Varying a minibinder against a sulfotransferase family protein

The target is a sulfotransferase family protein. The site of interest combines a helix near its C-terminus, the long loop before it, an earlier helix rich in charged residues, and nearby stretches from the N-terminal part of the chain.

Target sequence: MIDFMILALPRTGTTWAANWLTTDTTLCLHDPLNNWHYDELDALESSKALGISCTGLFRFPDWVNDHPARKVILHRPIEEINADLRRLGLPDVTKECALQLGRIKGTHVFWRDLFDNPQPIYEFLLNRPFDQERHAELKQIEMQPAFAGLSYNPEAVKRLISEFQQEKQP

Starting design, a helical minibinder of 69 residues: MSLKEKRKIFEEFLRENPRSAPEAVKVVETKDAKEKRNLARIFYLHNRDSLRRLFGPDFTFEDFFRILQ

Predicted complex (target, then binder):
């Protein structure tokens, strides 16, 4: 069952948000629609409280609006989004996408609030005290790869343990 | 506590927390030194409270990064 959501257009900080909202007690998946249909998301198993940071769910407003998850919707000017997309060689998003996002029920904030006013977002979504030190450390990392959605591969775990025993010993 | 003992404790942590193990594998498999360090820091921040419970409240990212070396 999904407990919380970050919803946005591309290039609005959803990767950074997924890493920020993944903690010892929460797992926040980035762009889960790359792997699952929207109606499969509540069947995903997690030992941690499960959330998503997703760039596609605005297209399914009935499902999103009926879903009980706590929701924050991130807004960035479409001109800035499209400038980033063009640098990456990707198609523009339309004004219609921005309007569809604006109709989603939830708490609507500017994307910069992830960095400039994070405490209300964090405490609303996770229902836990804001961790200022952790937030400051994440802001300093130049690269924000998504760990969310990595395969639960038992063979990779076995290989890692073997590598610790053999490669890391002096 | 020796580095060998710390690595054994971390190994057990990964067995008990299989959802965290793929992230650790990603860190170890990354070849670019700058990217590897950034991924290791993100892993540390995802698991900071757990790592501090295992290794003490003063356990730092640099302490964790030494375990991975």
């Amino acid at each position: 069952m999904i407990d919380f959501m970050i919803l946005a257009l591309p290039r609005t900080g959803t990767t950074w948000a997924a890493n920020w909202l993944t903690t010892d007690t929460t797992l926040c998946l980035h762009d889960p629609l790359n792997n699952w249909h929207y109606d499969e998301l509540d069947a995903l198993e997690s030992s941690k409280a499960l959330g998503i940071s997703c760039t596609g769910l605005f297209r399914f407003p009935d499902w999103v609006n009926d879903h009980p998850a706590r929701k924050v919707i991130l807004h960035r000017p479409i001109e800035e989004i499209n400038a980033d997309l063009r640098r990456l060689g990707l198609p523009d998003v339309t004004k219609e996408c921005a309007l569809q996002l604006g109709r989603i029920k939830g708490t609507h904030v500017f994307w910069r609030d992830l960095f400039d006013n994070p405490q209300p977002i964090y405490e609303f979504l996770l229902n836990r005290p804001f961790d200022q030190e952790r937030h400051a450390e994440l802001k300093q990392i130049e690269m924000q790869p998504a760990f969310a959605g990595l395969s639960y591969n038992p063979e990779a775990v076995k290989r890692l343990i073997s590598e610790f025993q053999q490669e890391k010993q002096p | 506590m020796s580095l060998k003992e710390k690595r054994k404790i971390f190994e057990e942590f990964l067995r008990e927390n299989p959802r965290s193990a793929p992230e650790a594998v990603k860190v170890v498999e990354t070849k670019d030194a700058k990217e590897k360090r950034n991924l290791a820091r993100i892993f540390y921040l995802h698991n900071r409270d757990s790592l501090r419970r295992l290794f003490g409240p003063d356990f730092t990212f640099e302490d964790f990064f030494r375990i991975l070396q």

All structures here are computed, and every effect reflects a prediction of interface quality rather than a measurement. Mutations are always in the binder, and each mutant is built on and compared with the best design so far, called the working design.

Q: Do p.Val28Met and p.Ser50Thr confer improved recognition of the target?

A: Yes, predicted recognition improves, and both are kept. In binder helix 2, Val28 touches target Leu160, whereas the longer methionine reaches target Phe164. In helix 3, Thr50 preserves serine's hydrogen bonds to target Asp24. Neither mutation can be credited alone.

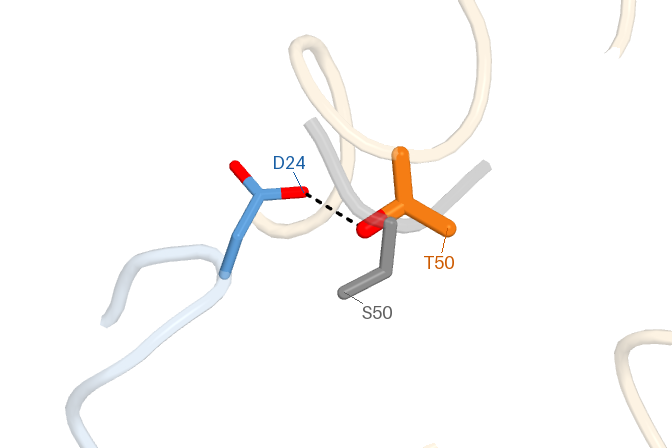
The p.Ser50Thr mutation beside target Asp24, with the old side chain gray, the new one orange and the target blue. In every panel, a dashed line is a polar contact in that particular model; the discussion ignores those that don't recur across predictions.

Q: Do p.His46Thr and p.Leu68Asn make this binder stickier to the target?

A: No, it is predicted to be far less sticky, and both are dropped. Binder His46, in helix 3, rests against target Asn19 and Thr22 and hydrogen-bonds to the target backbone at Asn19 and Asp24. Binder Leu68, in helix 4, has no consistent target contact but may support the fold. The mutant cannot be placed reliably, so its contacts are unknown.

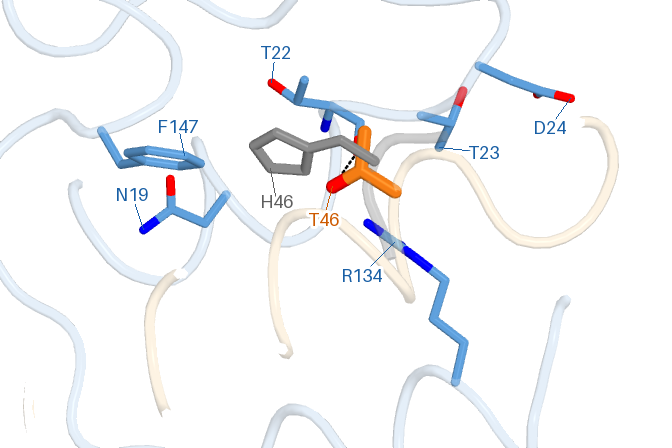
The p.His46Thr mutation among target residues including Asn19, Thr22 and Asp24.

Q: What is the predicted binding consequence of p.Leu39Tyr with p.Phe43Gly?

A: Decline. In binder helix 3, Leu39 meets target Pro145 and Phe147, while tyrosine keeps only the latter. Glycine removes binder Phe43's contact with target Phe147 and may also loosen the helix. The working design stays.

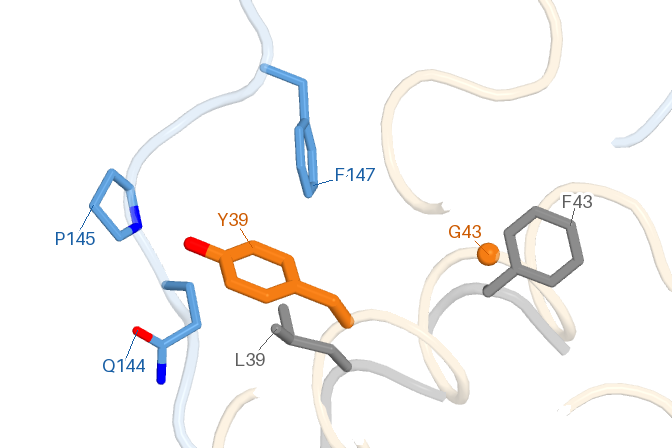
The p.Leu39Tyr and p.Phe43Gly mutations near target Gln144, Pro145 and Phe147.

Q: Do p.Glu11Val and p.Pro22Gln improve recognition?

A: Yes, modelled recognition improves, and both carry forward. In binder helix 1, Glu11 only grazes the target, whereas valine settles against its hydrophobic Ile161 and Phe164. In helix 2, Gln22 trades proline's contact with target Val157 for target Leu150, Ser151 and Tyr152. Either could explain the gain.

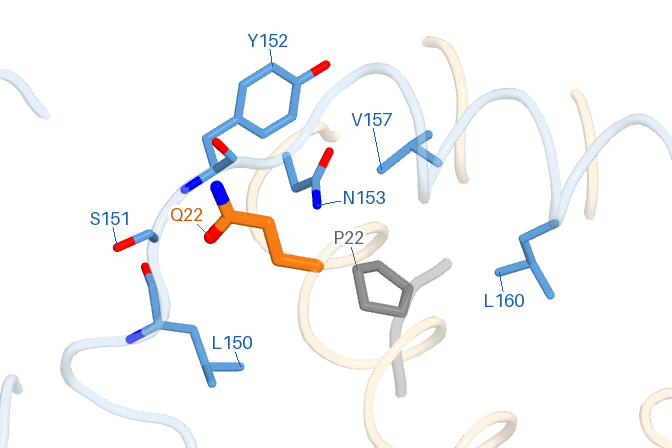
The p.Pro22Gln mutation with target Leu150 through Asn153, Val157 and Leu160.

Q: Do p.Pro18Ile and p.Phe43Tyr make the binder stickier?

A: No, less sticky in the prediction, so neither is kept. Binder position 18 still touches target Tyr152, and position 43 still skims target Phe147. The contacts do not explain the loss.

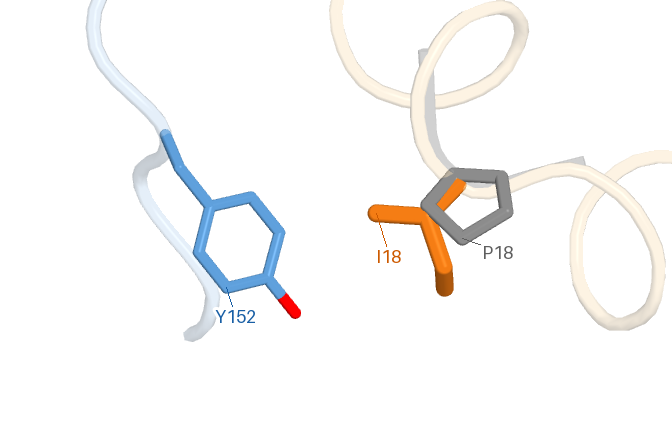
The p.Pro18Ile mutation beside target Tyr152.

Q: What verdict describes the expected effect of p.Asn47Lys on binding?

A: Decline. Binder Asn47, in helix 3, lies at the fringe of target Asp24 and Lys48. The new lysine brings a positive charge close to that target lysine, probably causing repulsion. Asparagine stays.

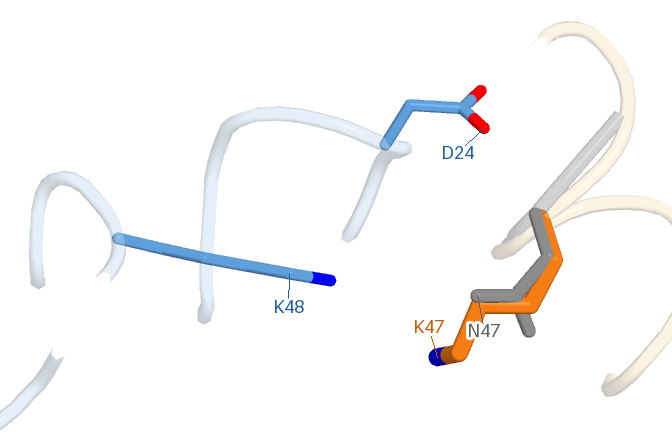
The p.Asn47Lys mutation near target Asp24 and Lys48.

Q: Do p.Lys4Asp and p.Arg41His confer better recognition?

A: Yes, computed recognition improves, and both join the working design. In binder helix 3, His41 replaces arginine's salt bridge to target Glu137 with a hydrogen bond and close packing, while still touching target Ile141. The compact ring may fit better. Binder position 4 has no lasting target contact either way, though it could contribute indirectly.

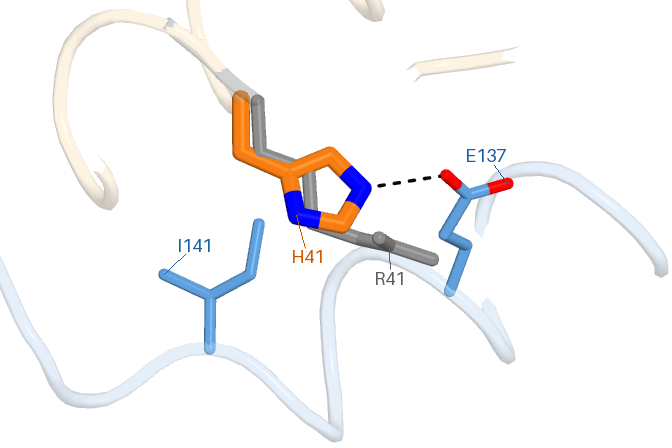
The p.Arg41His mutation with target Glu137 and Ile141.

Q: Is the binder stickier with p.Met28Val and p.Ile42Tyr?

A: No, it is modelled as less sticky, and both are discarded. Binder position 28 touches target Leu160 with either residue. Binder Ile42 nestles among target Asn19, Ile141, Gln144 and Phe147. Tyrosine loses Gln144 but reaches target Leu138, Pro145 and the Met143 backbone. Its bulk may strain the fit, or the shorter valine may be responsible.

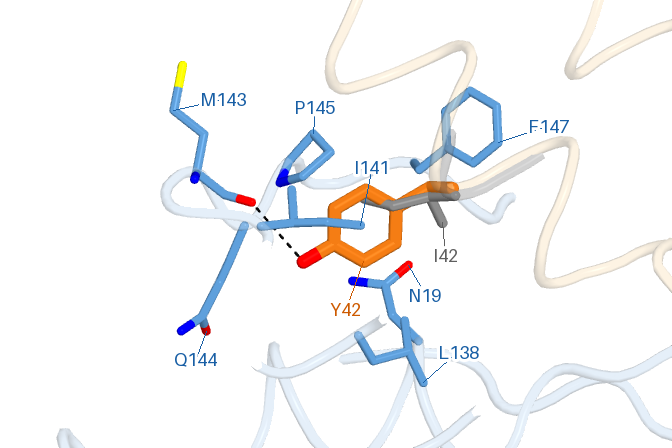
The p.Ile42Tyr mutation among target residues including Asn19, Ile141, Met143 and Phe147.

Q: What binding change is predicted for p.Gln22Glu with p.Asn38Asp?

A: None. Binder Gln22 touches target Tyr152 and hydrogen-bonds to the target's Asn153 backbone, while glutamate only brushes that loop. Binder Asp38 keeps target Ile141 and exchanges Gln144 for Met143, gaining a hydrogen bond to its backbone. Loss and gain may roughly cancel, and neither mutation is kept.

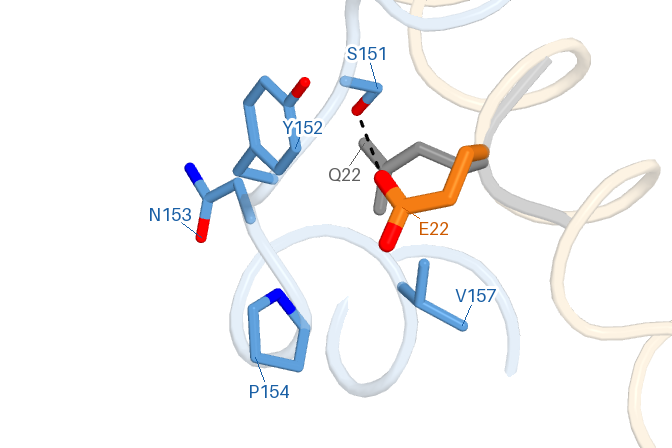
The p.Gln22Glu mutation near target Ser151 through Pro154 and Val157.

Q: Does p.Leu45Gly improve recognition of the target?

A: No, predicted recognition worsens sharply, so leucine stays. Binder Leu45, in helix 3, lies against target Glu137 and Leu138. Glycine retains only the backbone hydrogen bond to target Arg134, and binder His41 loses its hold on target Glu137. An empty space and a more flexible helix are likely causes.

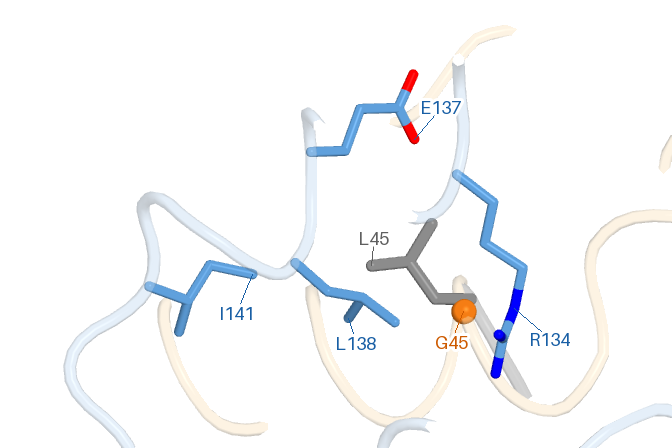
The p.Leu45Gly mutation with target Arg134, Glu137, Leu138 and Ile141.

Q: Does p.His41Ser make the binder stickier?

A: No, it is expected to be less sticky, and histidine remains. Serine still touches target Ile141 but appears too short to hydrogen-bond or pack with target Glu137, suggesting that those contacts matter.

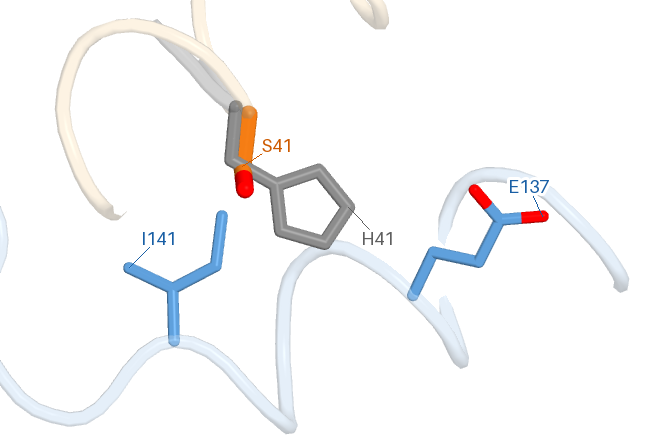
The p.His41Ser mutation beside target Glu137 and Ile141.

Q: What is the computed binding consequence of p.Arg19Ile?

A: Improvement. In binder helix 2, Arg19 touches target Leu27 and hydrogen-bonds to the backbone of target Phe147. Isoleucine instead leans on target Lys48, where a nonpolar group may suit the lysine's carbon chain better than another positive charge would. Binder Glu23 also gains contact with target Ala148. Ile19 enters the working design.

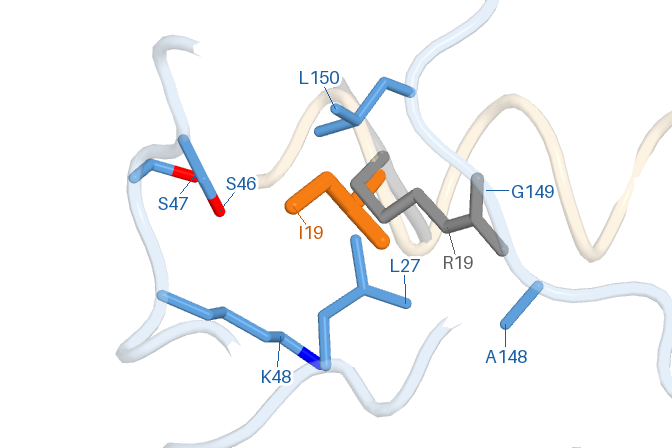
The p.Arg19Ile mutation among target residues including Leu27, Lys48 and Ala148.

Q: Do p.Gln22Asp and p.Thr50Ser confer improved recognition?

A: No; modelled recognition is essentially unaffected, and neither is adopted. Binder Asp22 stays against target Tyr152 and hydrogen-bonds to target Ser151 instead of Asn153. At binder position 50, both hydroxyl-bearing residues bond to target Asp24.

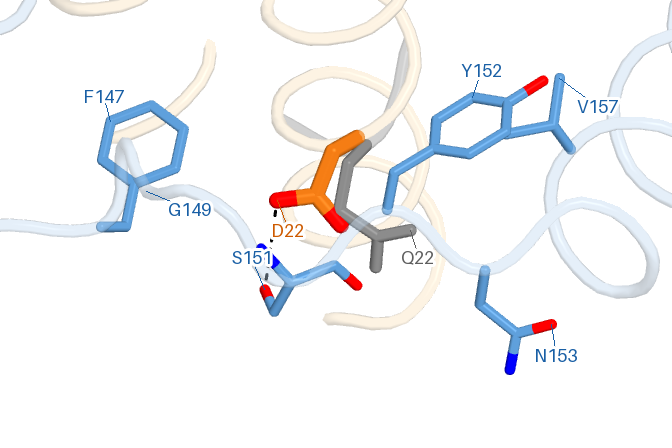
The p.Gln22Asp mutation near target residues including Ser151, Tyr152 and Asn153.

Q: Does p.Val27Ile make the binder stickier?

A: No, about equally sticky by prediction. Both side chains reach target Phe147 from binder helix 2, and the extra carbon finds no new partner. Valine stays.

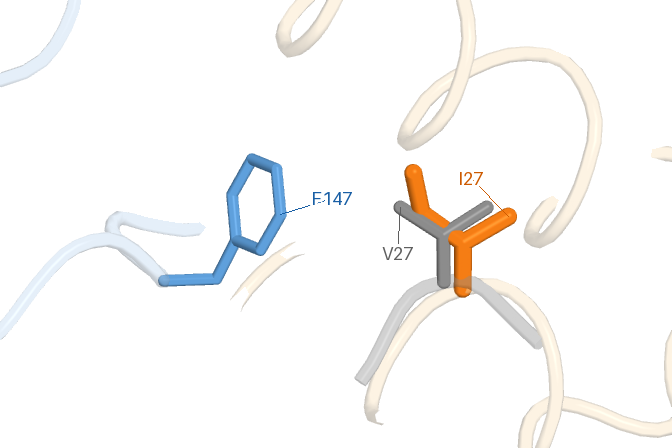
The p.Val27Ile mutation beside target Phe147.

Q: Which word sums up the predicted binding effect of p.Ile19Asp with p.His41Arg?

A: Decline, and a large one. Binder Asp19 leaves target Lys48 to hydrogen-bond with target Ser46 and Ser47. Binder Arg41 keeps target Ile141 but loses Glu137, and the salt bridge from binder Lys34 to target Glu142 disappears. Both mutations may contribute, and both are dropped.

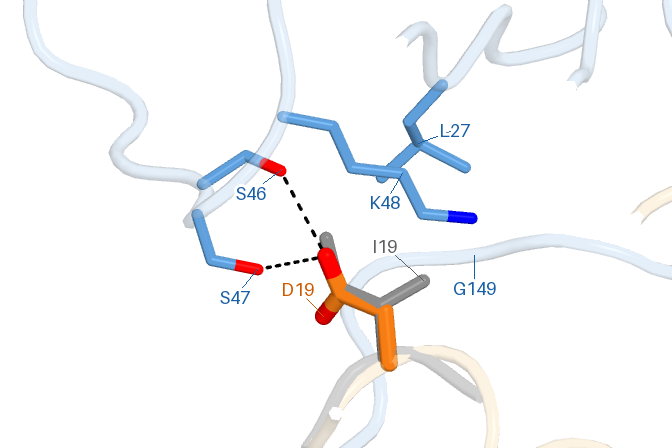
The p.Ile19Asp mutation with target residues including Ser46, Ser47 and Lys48.

Q: Does p.Gln22Asn improve recognition?

A: No; computed recognition is about the same, so glutamine remains. The shorter amide hydrogen-bonds to the target backbone at Ser151 rather than Asn153. This loop seems to offer polar side chains interchangeable partners.

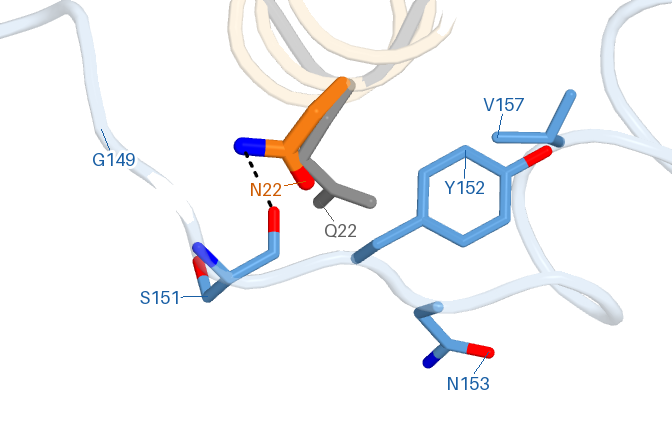
The p.Gln22Asn mutation near target Gly149, Ser151, Tyr152, Asn153 and Val157.

Q: Do p.Val25Gly and p.Leu39Phe make the binder stickier?

A: No, it is predicted to be less sticky, and neither is kept. Binder Val25 fits against target Ala156, Val157 and Leu160, whereas glycine scarcely reaches Val157. Binder Phe39 preserves leucine's contacts with target Gln144 and Phe147. The glycine is the likelier cause, though it is not tested alone.

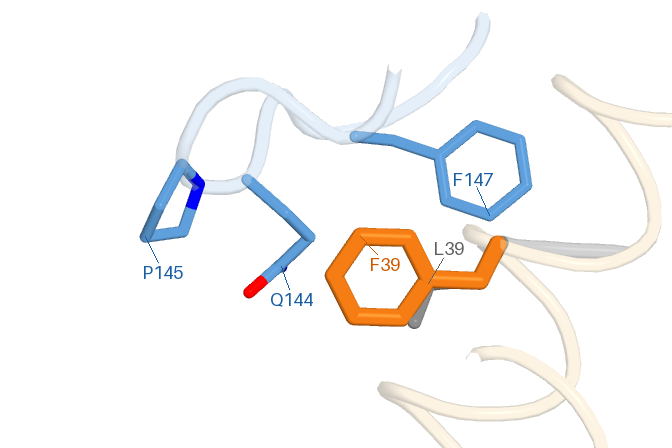
The p.Leu39Phe mutation with target Gln144, Pro145 and Phe147.

Q: What binding change is expected from p.Phe10Ile with p.Arg15Lys?

A: None. In binder helix 1, position 10 still meets target Phe164 and position 15 still meets target Ile161. Keeping a hydrophobic group at one and a long positive chain at the other appears sufficient. The working design is unchanged.

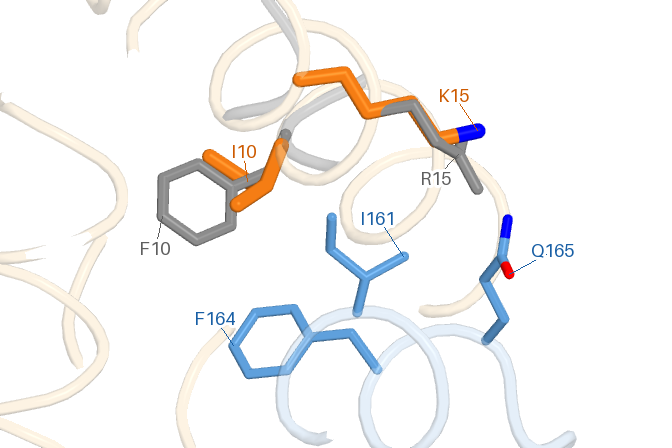
The p.Arg15Lys and p.Phe10Ile mutations near target Ile161, Phe164 and Gln165.

Q: Does p.Lys26Met confer improved recognition?

A: No; predicted recognition hardly moves, and lysine stays. Both side chains extend from binder helix 2 to target Phe147, suggesting that this contact does not depend on the charge.

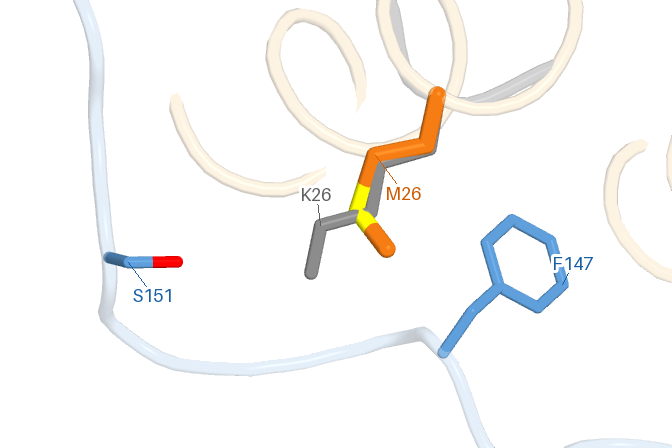
The p.Lys26Met mutation beside target Phe147 and Ser151.

The best design overall carries p.Lys4Asp, p.Glu11Val, p.Arg19Ile, p.Pro22Gln, p.Val28Met, p.Arg41His and p.Ser50Thr. Its interface is confidently modelled, and it is predicted to bind far better than the starting design.

Final sequence: MSLDEKRKIFVEFLRENPISAQEAVKVMETKDAKEKRNLAHIFYLHNRDTLRRLFGPDFTFEDFFRILQ

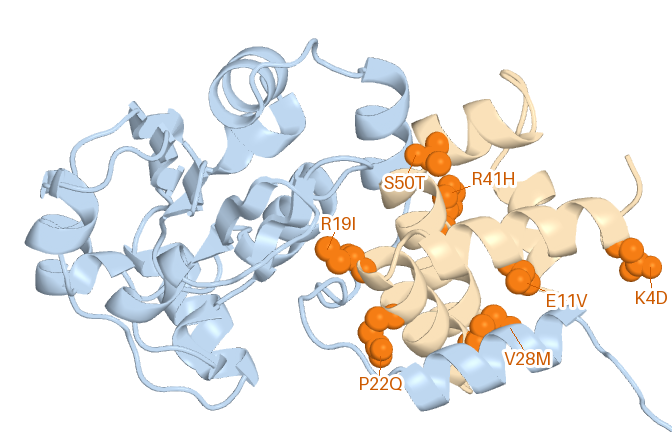
The whole final complex, with the target pale blue, the binder pale orange and side chains that differ from the start as orange spheres.

So what does this target want? The predictions favor a binder whose helix 3 fits closely along target Glu137, Leu138 and Ile141. Single mutations support leucine over glycine at binder position 45 and histidine over serine at 41. On weaker evidence from paired mutations, they also favor aliphatic Leu39 and Ile42 against target Phe147, and His46 bonding to the target backbone. Either serine or threonine at binder position 50 serves target Asp24.

In binder helices 1 and 2, the predictions favor nonpolar side chains: most clearly Ile19 beside target Lys48, and more tentatively Val11, Val25 and Met28 against the target helix bearing Leu160, Ile161 and Phe164. Binder position 22 accepts several polar residues, and positions 10, 15, 26 and 27 tolerate the substitutions tried.

The predictions argue against replacing interface side chains with glycine and against a positive charge at binder position 47, next to target Lys48. Aromatic rings at binder positions 39 and 42, and aspartate at 19, also deserve caution, although each appears only alongside another mutation.